# Substitutions in a minibinder against an Enterobacteriaceae inner membrane protein

The target is an inner membrane protein from Enterobacteriaceae.

Target sequence: MRKNAHDALEAYQDAIRLILSEDPQPTPLAWQRMRVNQAHNTLYNSLNQAMQEPAFNSHYLADMKLWVTHSQFIVEHINAMTTLAREHRALPPELAQEYLQSCEIAIQRCQQRLEYDEPGSSGDANIMRMRRRCSRTKARQVRWSSIYNGLLAI

Starting binder sequence: MVKAYRITITQFPDGSSRIVVRVEDENGNVLIQREANYPGPVSLEELQDFIQDVQDKLREKYDDVDIHSVDSPSLEIENVGGEVKFIFTIEV

Co-folded model of the target and the binder:
Amino acid sequence: MRKNAHDALEAYQDAIRLILSEDPQPTPLAWQRMRVNQAHNTLYNSLNQAMQEPAFNSHYLADMKLWVTHSQFIVEHINAMTTLAREHRALPPELAQEYLQSCEIAIQRCQQRLEYDEPGSSGDANIMRMRRRCSRTKARQVRWSSIYNGLLAI
Amino acid sequence: MVKAYRITITQFPDGSSRIVVRVEDENGNVLIQREANYPGPVSLEELQDFIQDVQDKLREKYDDVDIHSVDSPSLEIENVGGEVKFIFTIEV
Repeated sequence: MRKNAHDALEAYQDAIRLILSEDPQPTPLAWQRMRVNQAHNTLYNSLNQAMQEPAFNSHYLADMKLWVTHSQFIVEHINAMTTLAREHRALPPELAQEYLQSCEIAIQRCQQRLEYDEPGSSGDANIMRMRRRCSRTKARQVRWSSIYNGLLAI
Repeated sequence: MVKAYRITITQFPDGSSRIVVRVEDENGNVLIQREANYPGPVSLEELQDFIQDVQDKLREKYDDVDIHSVDSPSLEIENVGGEVKFIFTIEV
């Protein structure tokens, strides 16, 4: 499960970098969509296998369910943003860089959490940040805020 | 005349994968179809290399198709009998 979560986070990061680049090309975008969905499916299969075994650590299973749930949320938003990037509706470079930095910081926190095994410790803070961002955003900002909040909830 | 690429990536329950690339003309006739098997998930580099090989073989027989100039891939996900398939369709 930890290896699969690490691989998924790397796939999300690479996809986000491509989507936010100055001139994302259609074919690389399509391959990143496949990679992101493949990584998510691997997580989903790991959860299904764990659910078929006698549970001896319900906390571990709850963490796996949380990772898969937020992975699905992130993947859905990455897929939507990939479609928008294909239409050549790129963000201004300064705004794209801000979103990229925010997402990369969130990914680093998730990677650190996987390494230090600190499950479920920041749910309330993430909920508060999500509410503020959703109330102040245009459609594009809502999508990026949703990706960021999904990453923080892991 | 090349009309479409269909790229099917199958993830098997044992963790291995297979890529099938099928190139069709306007009438749905198969111009070329090739497959490759992999011991684990398919990397982007492995996929790109295999597609390039298929395109090279296609150029030896037929008119060239620039996949970079076509931007309408669709993705379908099928789960049949424990196999998960990622199906990309690229129309020219």

All structures and binding outcomes described here are computed predictions, not measurements.

## Q11K/P73E

The Q11K/P73E mutant is predicted to impair binding. It puts a positive charge in the binder's first strand and a negative charge in a loop. Neither it nor the starting design can be placed reliably on the target, so contacts offer no explanation. The starting design remains the parent.

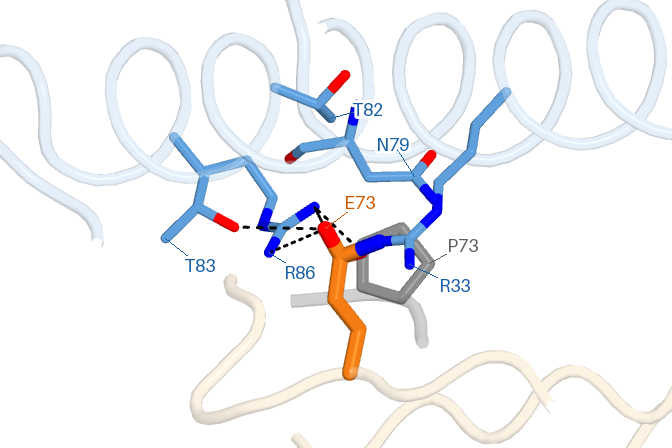
P73E, with the old binder superposed on the new pose, showing the old side chain in gray, the new in orange, and target residues including Arg33 and Arg86 in blue. Only one of the repeated predictions is pictured each time, with dashes for its possible hydrogen bonds; a bond that most other predictions lack is treated as absent in the text.

## P73V/V84A

Together, P73V and V84A are predicted to improve binding, and this mutant becomes the parent. The binder now takes a defined position: Ala84, in its fifth strand, rests against target Asn41, while loop residue Val73 grazes target Thr27 and Arg86. A smaller side chain at 84 may let the strand approach, or losing proline may relax the loop; their effects cannot be separated.

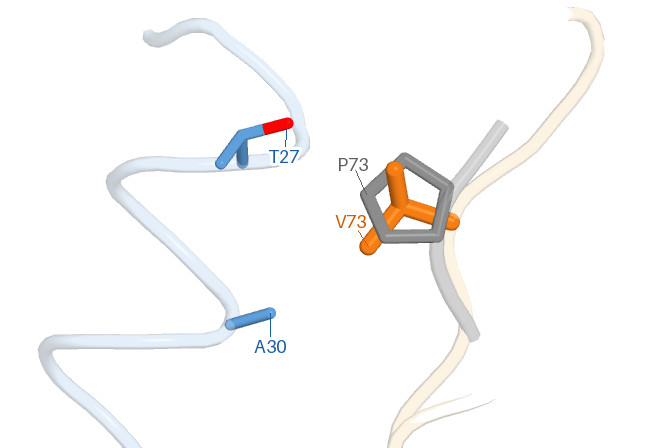
P73V near target Thr27 and Ala30, with the old binder superposed on the new pose.

## L31V/F86Y

L31V/F86Y is predicted to improve binding greatly, and both substitutions are carried forward. Binder position 31, in the third strand, has no persistent target contact before or after. Tyr86, in the fifth strand, keeps the phenylalanine's packing against target Met34, Asn37 and Gln38 and adds hydrogen bonds to the backbone of the latter two.

The binder also shifts, bringing its Pro41, Leu44 and Ile51 against target Gln38, Arg35 and Trp31, respectively. The new hydroxyl, which can anchor the ring to the target helix, is the likelier cause, although it is not tested alone.

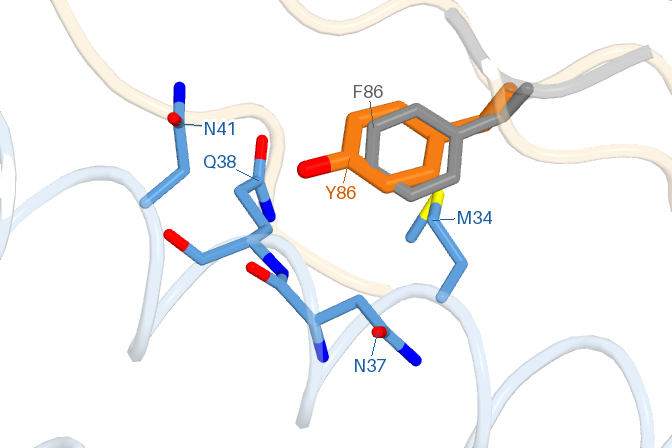
F86Y beside target Met34, Asn37, Gln38 and Asn41.

## L44E/L75F

The L44E/L75F pair is predicted to be harmful, so the parent stays. In the binder's helix, Leu44 lies against target Trp31 and Arg35; glutamate keeps only Trp31, despite a charge that could complement arginine. In the fourth strand, Phe75 still meets target Arg33 and Met34 but loses the leucine's Ala30 contact and backbone hydrogen bond to Arg33. Binder Gly82 also loses its bond to target Asn45. Either replacement may fit less closely than leucine.

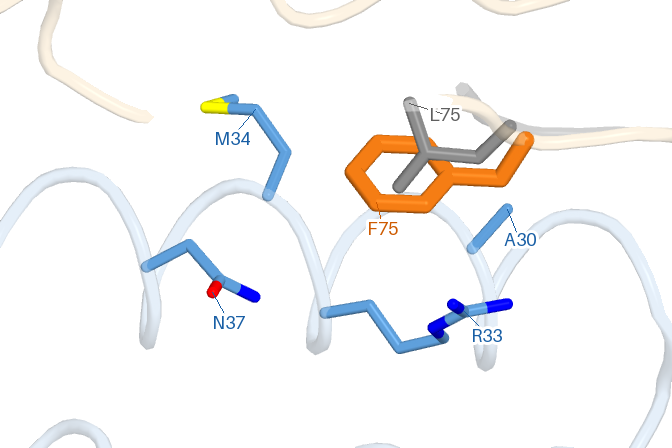
L75F with target Ala30, Arg33, Met34 and Asn37.

## Q11K/I67V

Combining Q11K with I67V is predicted to impair binding severely, and neither is kept. The parent's Gln11 lies against target Gln38 and Asn41 and hydrogen-bonds to Asn41, Thr42 and the Gln38 backbone. Its loop residue Ile67 touches target Trp31 and bonds through its backbone to Thr27. The mutant has no reliable placement. Lysine cannot accept hydrogen bonds as the glutamine side chain does, and valine offers less nonpolar surface, so either could contribute.

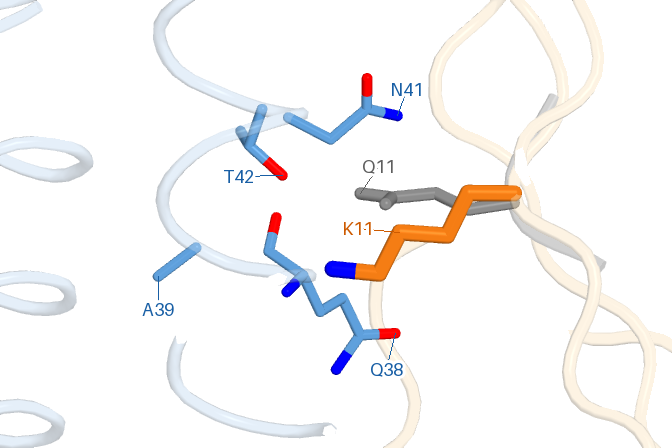
Q11K near target Gln38, Asn41 and Thr42, with the mutant superposed on the parent's pose.

## P13S/I77Q

P13S/I77Q is predicted to be very harmful and is discarded. Binder loop residue Pro13 makes a backbone hydrogen bond to target Gln49, whereas serine only brushes Asn45. In the fourth strand, Ile77 spans target Arg33 and Asn37; glutamine gains a hydrogen bond to Asn37 but leaves Arg33. Contacts made by binder Pro41, Leu44 and Ile67 are also lost, suggesting that the rigid proline, the branched isoleucine or both help seat the binder.

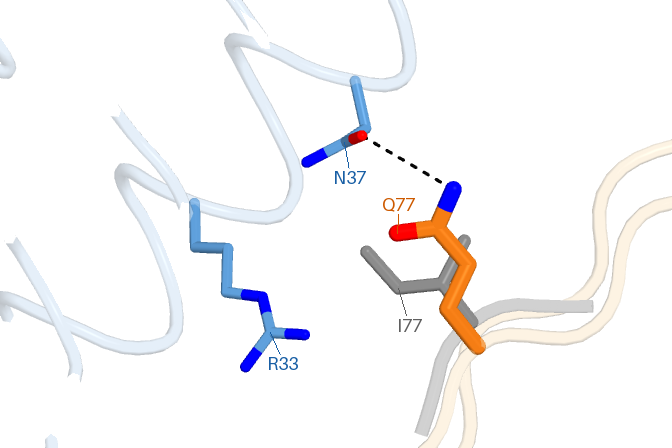
I77Q beside target Arg33 and Asn37.

## Q48E/S74E

The Q48E/S74E combination is predicted to be helpful and gives the new parent. In the binder's helix, Gln48 scarcely reaches target Trp31, but Glu48 lies against it and forms a hydrogen bond, plausibly because a carboxylate is a good acceptor for the indole NH. Fourth-strand position 74 loses its faint contact with target Arg86.

Elsewhere, binder Val73 gains target Ala30 but loses a backbone bond to Arg86, and binder Ile51 and His68 leave target Trp31 and Pro28. The gain cannot be assigned to Glu48 alone.

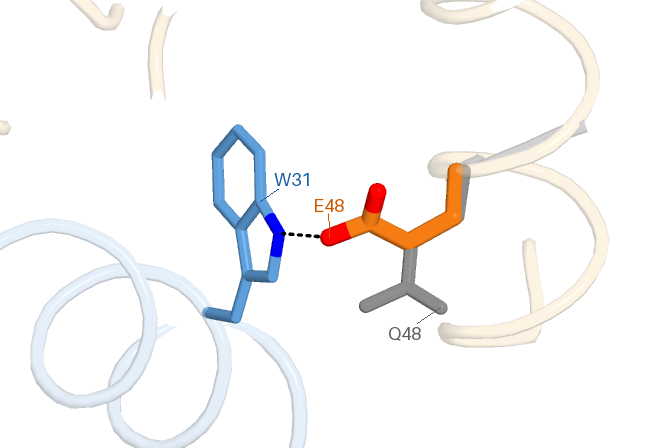
Q48E beside target Trp31.

## G82T/A84Y

G82T/A84Y is predicted to be harmless but no better, leaving the parent in place. Threonine gives up the backbone hydrogen bonds from binder loop residue Gly82 to target Asn41 and Asn45, while Tyr84 meets Asn41 as alanine does. Binder Gln11 loses part of its network. New contacts may compensate: binder Tyr86 bonds to target Asn41, and binder Ile51 and Leu75 reach target Trp31 and Met34.

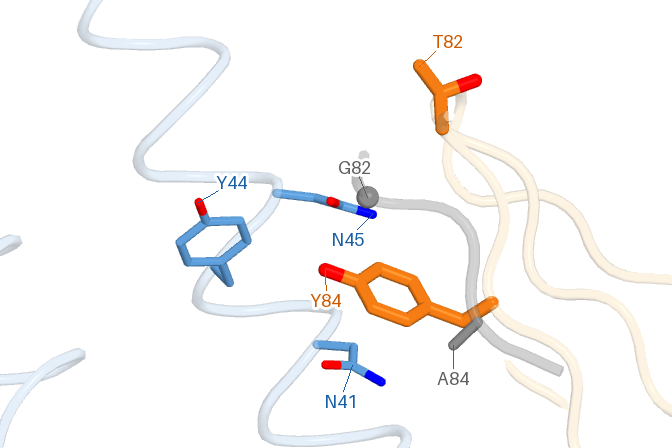
G82T/A84Y with target Asn41, Tyr44 and Asn45.

## Q11K/I67R

Pairing Q11K with I67R is predicted to impair binding greatly, so the parent is retained. No dependable complex emerges to replace the one in which binder Gln11 bonds to target Gln38, Asn41 and Thr42 and binder Ile67 meets target Thr27 and Trp31. The recurrence of Lys11 suggests that it suits this neutral polar patch poorly, but position 67 also changes, from hydrophobic to charged.

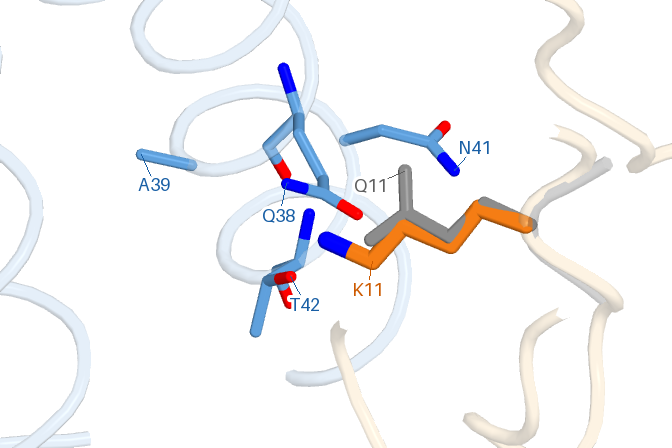
Q11K superposed on the parent's pose, with target Gln38, Ala39, Asn41 and Thr42.

## P13T/E48Q

Binding is predicted to be essentially unchanged by P13T/E48Q, which is not adopted. Where the parent's Pro13 only skims target Asn45 and Gln49, threonine settles against Asn45 and makes a backbone hydrogen bond to Gln49. Restoring binder Gln48 removes its interaction with target Trp31. Binder Ile67 and His68 also lose contacts while Leu75 gains some, so gains and losses may cancel.

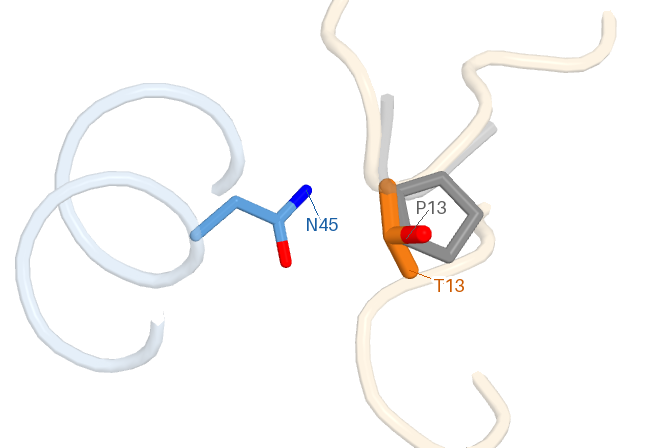
P13T beside target Asn45.

## F12L/L44A

The F12L/L44A mutant is predicted to impair binding and is set aside. First-strand position 12 has only a marginal contact with target Asn45 in either form. Alanine at binder position 44, however, loses the leucine's contacts with target Trp31 and Arg35. A methyl group is probably too short to bridge them, making L44A the likelier cause.

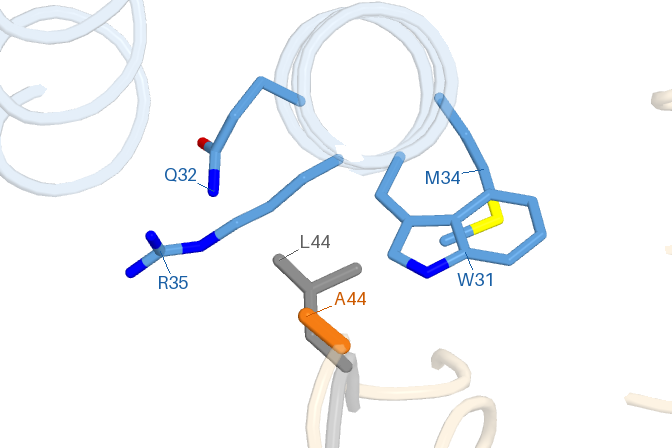
L44A with target Trp31, Gln32, Met34 and Arg35.

## V70I/Y86N

V70I together with Y86N is predicted to be highly harmful, and the parent stands. Binder loop position 70 is peripheral, grazing target Pro26 and Thr27 as valine and only Thr27 as isoleucine. Asn86 loses the tyrosine's packing and hydrogen bonds and merely brushes target Tyr44, with the binder in a different orientation. A short amide apparently cannot replace a ring tipped with a hydroxyl.

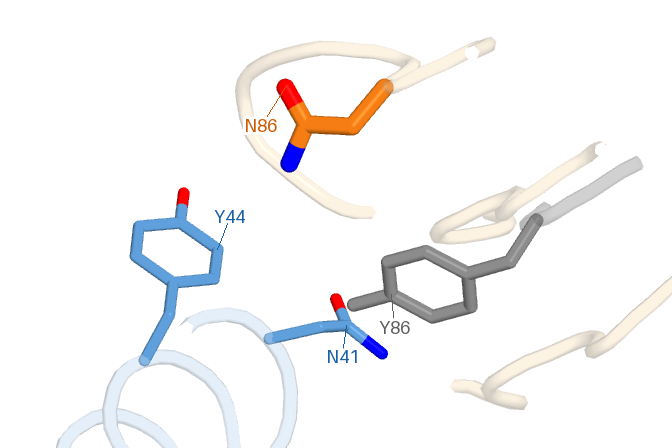
Y86N near target Asn41 and Tyr44, with the old binder superposed on the new pose.

## D71I/Y86L

D71I/Y86L is predicted to impair binding sharply and is not carried forward. Binder loop position 71 loses light contacts with target Pro26 and Arg86. Binder Leu86 retains only packing against target Asn37 and has no hydroxyl to offer the backbone. The binder shifts, and its Glu48 no longer bonds to target Trp31. Hydrophobicity alone seems insufficient at position 86.

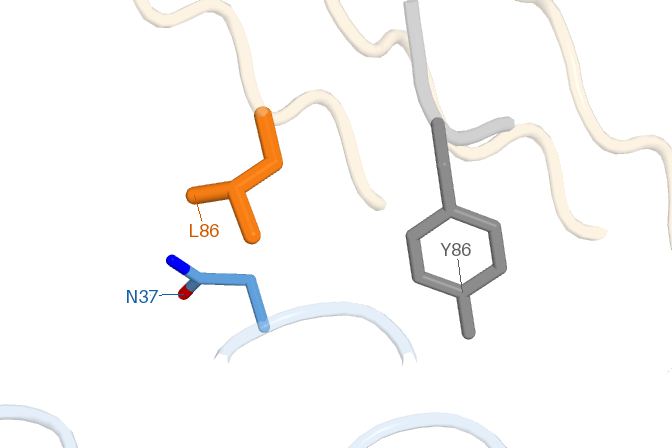
Y86L near target Asn37, with the old binder superposed on the new pose.

## I7V/F88Y

The substitutions I7V/F88Y are predicted to be strongly harmful, and the parent is kept. The parent's first-strand Ile7 hardly meets target Trp31, whereas its fifth-strand Phe88 sits against target Ala30, Trp31 and Met34. The mutant cannot be positioned with confidence. An added hydroxyl may be costly to bury in this largely nonpolar patch, though shortening Ile7 could also disturb the binder's own packing.

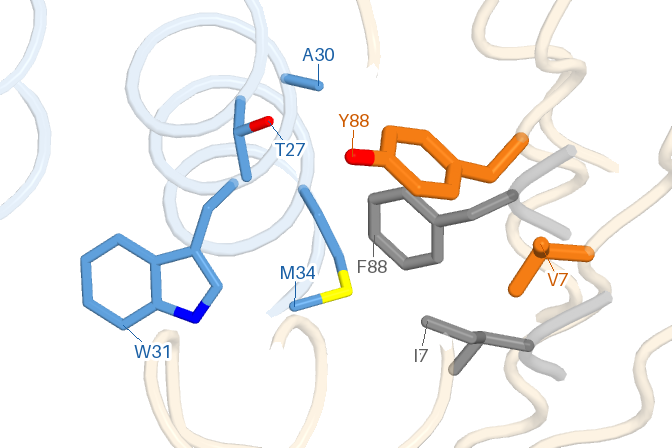
I7V/F88Y superposed on the parent's pose, with target Thr27, Ala30, Trp31 and Met34.

## A84K/Y86I

With A84K/Y86I, binding is predicted to be greatly impaired, so neither substitution is retained. Lys84 exchanges alanine's packing against target Asn41 for a hydrogen bond and reaches Tyr44. Ile86 meets target Asn41 instead of Met34, Asn37 and Gln38, and binder Gln11 moves from target Gln38 toward Asn45. The binder appears to slide along the helix, consistent with losing the tyrosine anchor, though lysine may contribute.

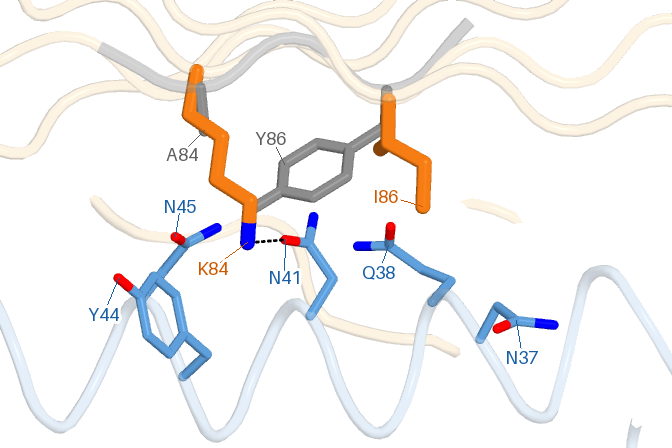
A84K/Y86I near target Asn37, Gln38, Asn41 and Tyr44, with the old binder superposed on the new pose.

## L31V/Q48E/P73V/S74E/V84A/F86Y

The best design carries these six substitutions and is predicted to bind far better than the starting design, with a confidently modelled interface.

Final binder sequence: MVKAYRITITQFPDGSSRIVVRVEDENGNVVIQREANYPGPVSLEELEDFIQDVQDKLREKYDDVDIHSVDSVELEIENVGGEAKYIFTIEV

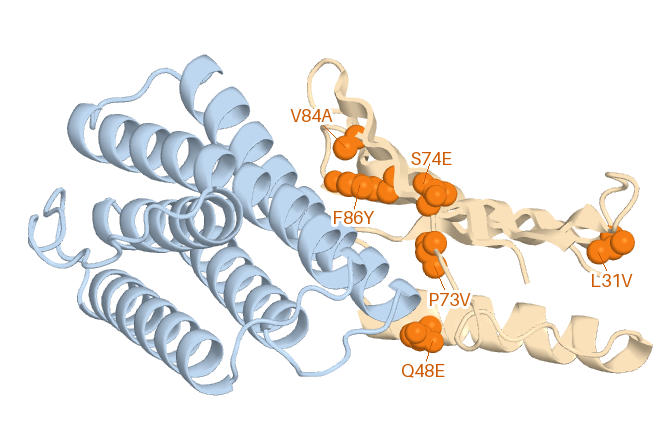
The final complex, with the target in pale blue, the binder in pale orange and side chains that differ from the start as orange spheres.

The predictions favor a binder that covers target Ala30, Trp31 and Met34 with nonpolar side chains and offers hydrogen bonds from target Asn37 to Asn45. Because the substitutions come in pairs, preferences at single positions remain inferences. The best supported is tyrosine at binder position 86, combining ring packing with bonds to the target backbone. Around it, the favored binder residues are Phe88 on the nonpolar patch, a neutral amide at Gln11, and the aliphatic Leu44, Ile67, Val73, Leu75 and Ile77. Glu48 provides a hydrogen bond to target Trp31, although its loss can apparently be offset.

Some binder positions look more permissive: Thr13, Thr82 and Tyr84 all occur in mutants predicted to be harmless. The predictions disfavor designs with lysine at 11, asparagine or an aliphatic residue at 86, tyrosine at 88, alanine or glutamate at 44, or serine at 13 together with glutamine at 77.